# Substitutions in a nanobody against a bacterial Rieske protein

A glutamate in a loop near the N terminus marks this site on a bacterial Rieske (2Fe-2S) protein. The nanobody's CDR2 gathers around it, while CDR3 pairs with a nearby strand. All structures and outcomes here are computed predictions, not laboratory measurements.

Target: MVNSQYQREFGTWIIRLQDGRFFAMESRCTHLGCTPSWMESQKKFKCPCHGSGYYITGLNFEGPAPRPMDRFKISIAEDGQLQVDKTIKYPGIPGRESNEVYPQSLLKA

Starting nanobody: QVQLVESGGGSVQAGGSLRLSCVASGDIDSIIAMGWFRQAPGKEREGVAALLTNSGTTYYADSVKGRFTVSLDNAKNTVYLQMNSLKPEDTALYYCAANTILRIGSEVFSNFNYWGQGTQVTVSA

Predicted structure:
């Protein structure tokens, strides 16, 4: 599930994987910084500027994007709410799934 | 790290105006909100105005609505507080602040984690 309610004001998607884990992803195409759209029926992000496509994990699979979209640190605050630290970024690595490269980017709530 | 430097404080008579400035430097891409807080002698620090950096959405304390305006110059990484129709009760040490933490369900003034040194505003009757 892709939660877009924080995208417009905070540049961030909150994503829940089917196994219940969460991650926070910068809503910024790694090509030139346009904002991709989540296409629910096709299960992909698609950038309108130059056609980059990304899986739900942020891994790029088509178009000019050079690497996966970046993630931020996500945690549970003392009051039980999710929080995202924008100062801690996990940059996407070309050809690599960020679930594998950055297990610390994933949170089981 | 984020560094914040305020300027523009001073003394003014009631009814006057001042403009505060705050320049941000360092990890400015991580900032999701900038704002102004104030602390008068013998009182707790209170939020005055805030601005979300991605959307430009603004928030104000009820006591300053219609008199104060917060704005951002993205090219200069500078947030401003235009203070009009100043009253003696606006006298306080004013702090610039930044928030780099998105916390679900929190109030807009509750997550500021970087602070400037403060600039004094004094409003005489």
């Amino acid at each position: 599930m892709v939660n877009s309610q924080y995208q417009r004001e905070f540049g961030t998607w909150i994503i829940r994987l089917q196994d219940g884990r969460f991650f926070a992803m910068e809503s910024r195409c790694t090509h030139l910084g346009c904002t991709p759209s989540w296409m629910e029926s096709q299960k992909k992000f698609k950038c309108p500027c130059h056609g980059s496509g990304y899986y739900i994990t942020g891994l790029n699979f088509e178009g000019p994007a050079p690497r996966p979209m970046d993630r931020f640190k996500i945690s549970i605050a003392e009051d039980g709410q999710l929080q995202v630290d924008k100062t801690i970024k996990y940059p996407g690595i070309p050809g690599r799934e960020s679930n594998e490269v950055y297990p610390q980017s994933l949170l089981k709530a | 790290q984020v560094q914040l430097v305020e300027s523009g404080g001073g003394s003014v008579q009631a009814g006057g105006s001042l403009r505060l400035s705050c320049v941000a430097s360092g990890d400015i891409d991580s900032i999701i909100a900038m704002g102004w807080f104030r602390q008068a002698p013998g009182k707790e620090r209170e939020g005055v105005a805030a601005l979300l950096t991605n959307s430009g959405t603004t928030y104000y304390a009820d006591s300053v609505k219609g008199r104060f305006t917060v704005s951002l110059d993205n090219a200069k990484n500078t947030v401003y507080l235009q203070m009009n129709s100043l009253k003696p009760e606006d006298t306080a040490l004013y702090y610039c602040a930044a928030n780099t933490i998105l916390r679900i369900g929190s109030e807009v003034f509750s997550n500021f984690n970087y602070w400037g040194q403060g600039t004094q505003v004094t409003v005489s009757a």

Numbering is sequential along each chain, not an antibody scheme. Substitutions are always in the binder, and its contact partners are target residues.

## The glutamate loop and the strand edge

Trial 1 combines D27G, at a CDR1 residue grazing target T87, with T57K, at a CDR2 residue hydrogen-bonded to target E9. Predicted affinity is about unchanged. G27 makes no steady contact, and K57 only brushes E9, forming no salt bridge.

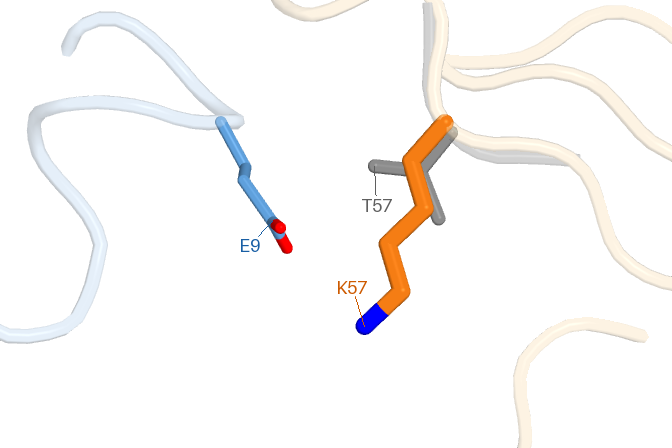
T57K beside target E9, with the old side chain gray, the new one orange and target residues blue. Here and below, any dashes link polar atoms that lie close in one sampled model; the text goes by what most predictions agree on, which may be fewer bonds.

Trial 2 pairs T57S with R103Y in CDR3, where arginine contacts target A77 and Q83 and forms a salt bridge with D79. The design scores below the running best. S57 keeps the E9 bond, and Y103 hydrogen-bonds to Q83, which may not compensate for losing D79.

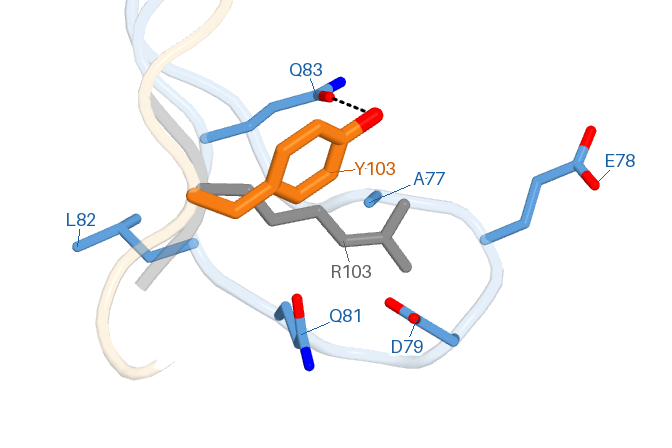
R103Y among target A77, D79, Q81 and Q83.

Trial 3 makes A33S, at a noncontacting position, and N54R, where asparagine bonds to the target R8 backbone and lies against E9 and F10. The score is level. R54 keeps these contacts and adds G11, but binder S55 and T57 lose theirs with E9, possibly an even trade.

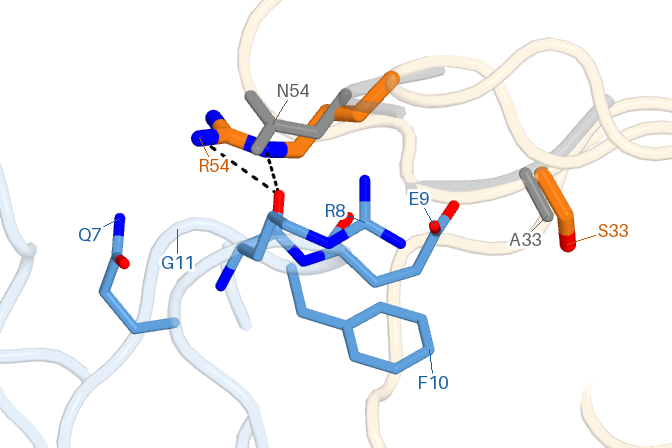
N54R and A33S, with target Q7 through G11.

Trial 4 introduces S55N, beside target E9, and L102N, where leucine rests on target Y6, F10 and T12 and pairs backbones with V84. Predicted affinity falls sharply, and no reliable binding mode emerges. A polar amide probably suits this largely hydrophobic patch poorly, though S55N may contribute.

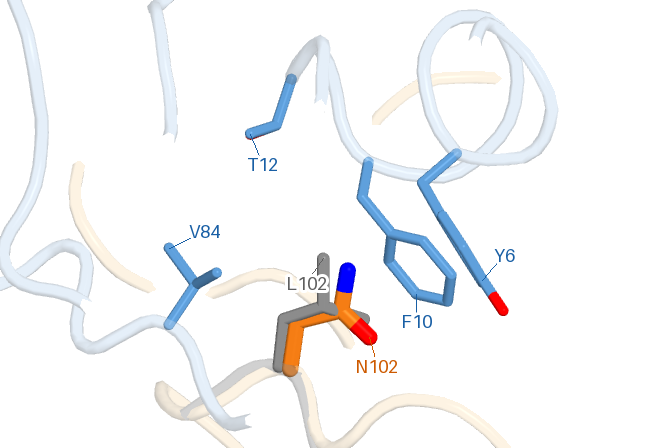
L102N with target Y6, F10, T12 and V84.

Trial 5 again tests N54R at the glutamate loop, with N99D and S106A at CDR3 positions lacking steady contacts. Predicted binding stays about the same. R54 again reaches G11 as its neighbors release E9, while A106 skims target Q81.

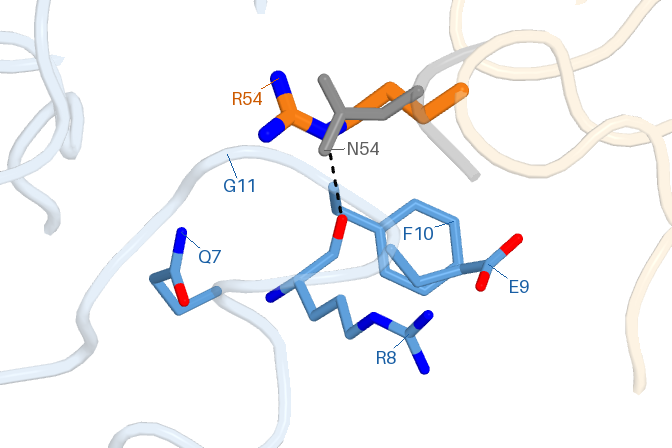
N54R along target Q7 through G11.

Trial 6 combines S30H, where serine sits against target K86 and T87, with Y114D, where tyrosine grazes T87. The design is far inferior by the score and cannot be placed confidently. Histidine may crowd the site, or losing tyrosine may unsettle CDR3.

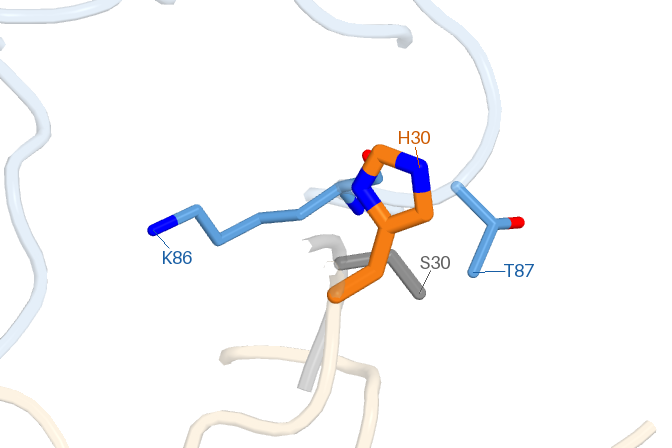
S30H beside target K86 and T87.

Trial 7 applies just N54R, at the R8 backbone contact, and the noncontacting S106A. Predicted affinity rises, and both enter the running best. R54 spans R8 to G11, and A106 has no steady partner. The longer side chain may cover the loop better, but similar contacts brought no gain in trials 3 and 5. The comparison with trial 5 suggests that N99D offsets the benefit there.

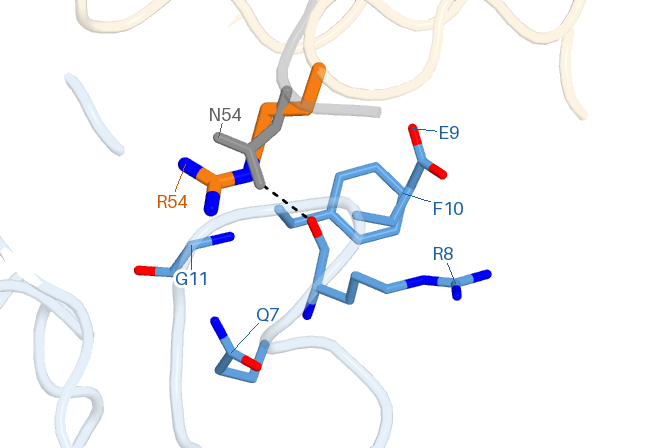
N54R with target Q7 through G11.

## CDR2 and the aromatic patch

Trial 8 makes S55D, where serine now hydrogen-bonds to target E9 through both side chain and backbone, and I104F, where isoleucine contacts target Y6 and L82. The pair is expected to reduce affinity. F104 keeps the backbone pairing with L82 and adds I14, but D55 puts a negative charge beside E9. Repulsion is the likelier cause.

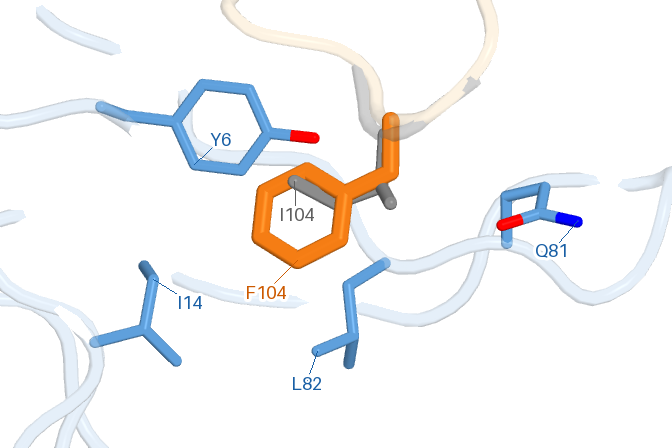
I104F among target Y6, I14, Q81 and L82.

Trial 9 combines I32L, against target F10 and K86, with R54G, at the residue spanning R8 to G11. Predicted affinity falls steeply. L32 keeps the same partners, whereas G54 has only a backbone bond to E9. Losing the side chain that covers the loop probably explains much of the drop.

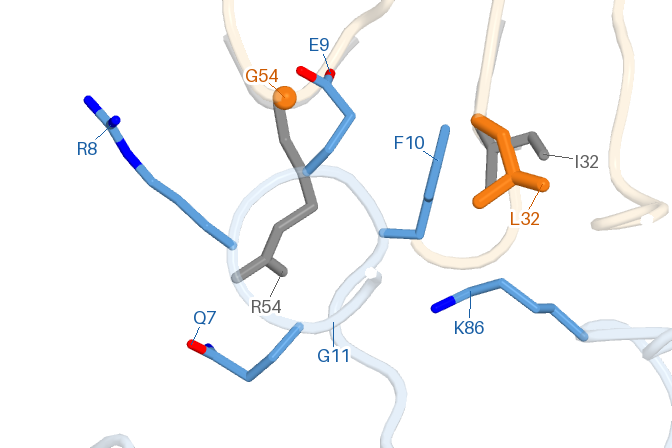
R54G and I32L, with target Q7 through G11 and K86.

## CDR3 along the strand and the CDR2 flank

Trial 10 pairs T57I, at a residue now barely reaching target E9, with R103H, at the salt bridge to target D79. It scores above the running best, and both substitutions carry forward. I57 makes no steady contact, while H103 stays against A77 and Q83 and hydrogen-bonds to D79. R54 loses F10 and G11, so the contacts do not explain the gain.

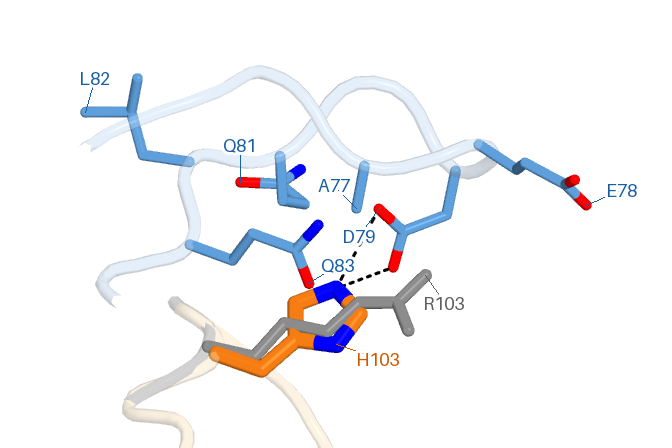
R103H among target A77, D79, Q81 and Q83.

Trial 11 introduces L52R, against target E9, and T100H, where threonine touches target T87 and pairs backbones with K86. This is predicted to weaken binding greatly. R52 gains a salt bridge with E9 and H100 a hydrogen bond to D85, but S55 loses its backbone bond to E9 and L102 leaves T12. The bulkier side chains may disturb the neighboring fit.

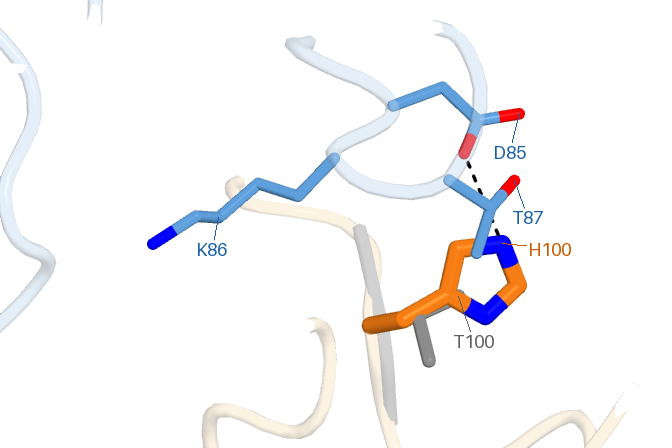
T100H beside target D85, K86 and T87.

Trial 12 makes R54F, where arginine now bonds to the target Q7 and R8 backbones, and H103R, at the hydrogen bond to target D79. The design is inferior by the score. R103 restores the salt bridge, and F54 lies along R8 to G11. Phenylalanine cannot donate side-chain hydrogen bonds to the loop, a plausible cost.

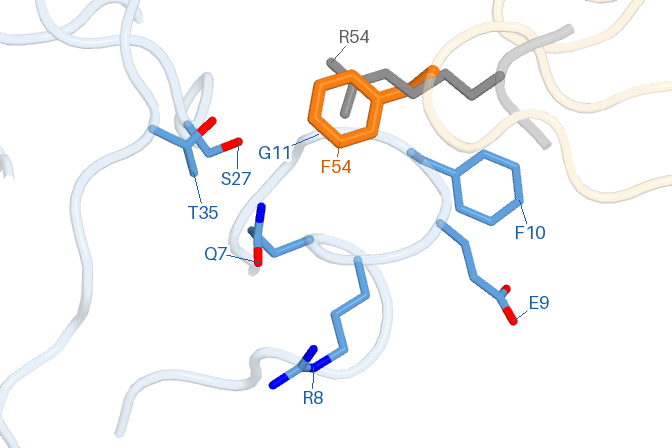
R54F with target Q7 through G11, S27 and T35.

Trial 13 revisits I32L, against target F10 and K86, with H103K, beside target D79. Predicted affinity falls. L32 retains its partners and K103 forms a salt bridge, so the contacts offer no clear reason. I32L also appears in trial 9 and may carry a cost of its own.

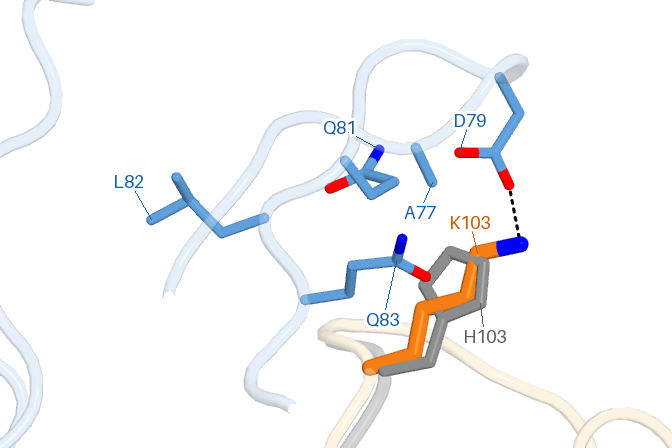
H103K among target A77, D79, Q81 and Q83.

Trial 14 combines L52F, against target E9, with L102I, on target Y6, F10 and T12. It scores below the running best. F52 adds F10, while I102 trades Y6 for packing against V84 and K86, and S55 loses its backbone bond to E9. Isoleucine's earlier branching may limit its reach toward Y6.

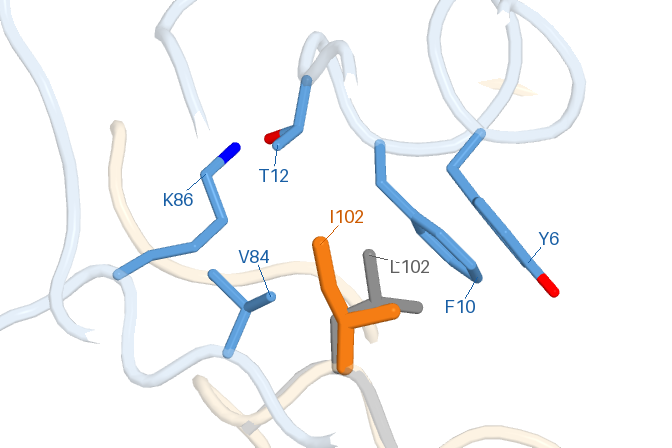
L102I with target Y6, F10, T12, V84 and K86.

Trial 15 pairs R54K, at the bonds to the target Q7 and R8 backbones, with H103R, beside target D79. The substitutions are expected to reduce affinity. R103 forms salt bridges with E78 and D79, but K54 bonds only to R8. Lysine may replace arginine's broad hydrogen-bonding group imperfectly.

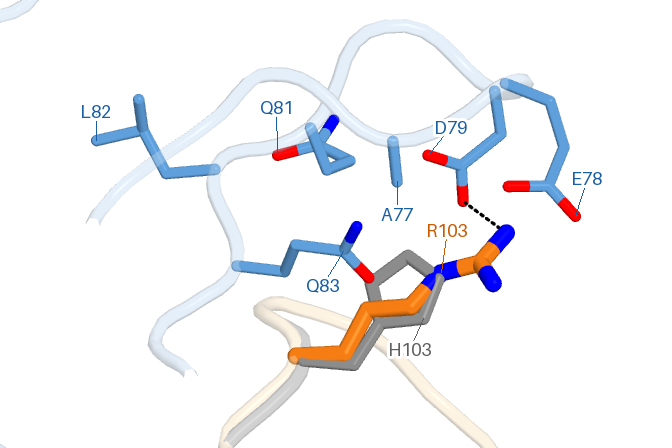
H103R among target A77, E78, D79 and Q83.

Trial 16 joins H103R, at the contact with target A77, D79 and Q83, to N99D and N111G, neither at a steady contact. The combination is predicted to strengthen binding and becomes the running best. R103 now rests on Q81 without a salt bridge. Binder L102 adds packing on V84, I104 reaches I14, and the G105 backbone bonds to Y6. CDR3 may settle more closely, though no single substitution can be credited.

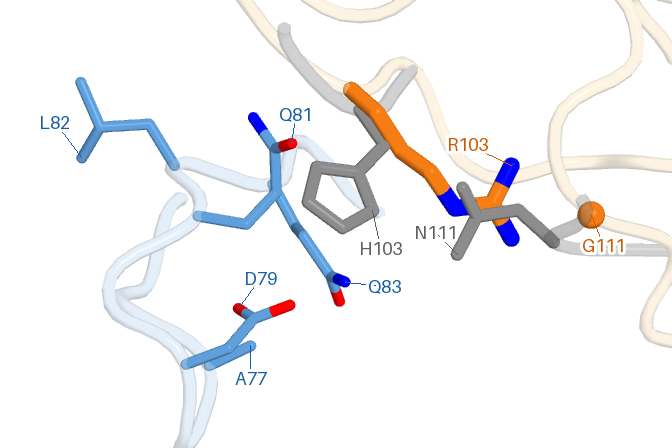
H103R and N111G, with target A77, D79, Q81, L82 and Q83.

## The assembled interface

The trial 16 design is the best overall, with a confidently modelled interface and predicted affinity far above the start. It carries N54R, T57I, N99D, S106A and N111G, with position 103 back to arginine.

Final nanobody: QVQLVESGGGSVQAGGSLRLSCVASGDIDSIIAMGWFRQAPGKEREGVAALLTRSGITYYADSVKGRFTVSLDNAKNTVYLQMNSLKPEDTALYYCAADTILRIGAEVFSGFNYWGQGTQVTVSA

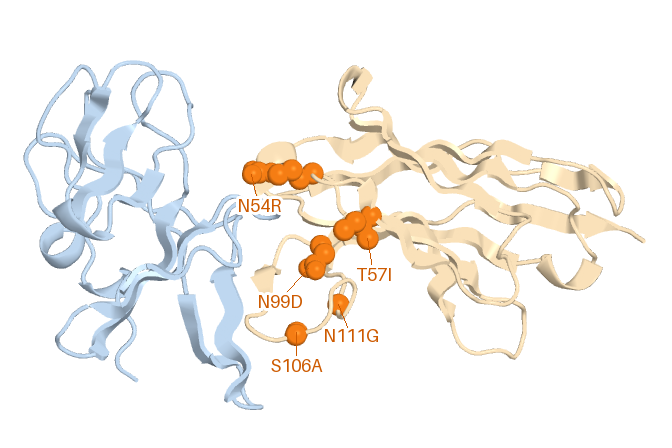
The final complex, with the target pale blue, the binder pale orange and side chains differing from the start as orange spheres.

## What the predictions favor

The predictions favor a CDR3 whose positions 100, 102 and 104 pair backbones with target K86, V84 and L82. Leucine at 102 and isoleucine at 104 supply hydrophobic packing around target Y6, F10, T12 and I14. At the glutamate loop, they favor arginine at 54 to bond with the target backbone and a small, neutral serine at 55 to bond with E9. Position 103 accommodates arginine or histidine depending on its surroundings, and a salt bridge to D79 is dispensable.

The best design also keeps a small S30, a compact T100 and aliphatic I32 and L52. Since substitutions came in groups, the cautions are inferences: avoid negative charge beside E9, a polar residue at 102, glycine at 54, and added bulk at 30, 52 or 100. Extra salt bridges alone do not reliably raise predicted affinity.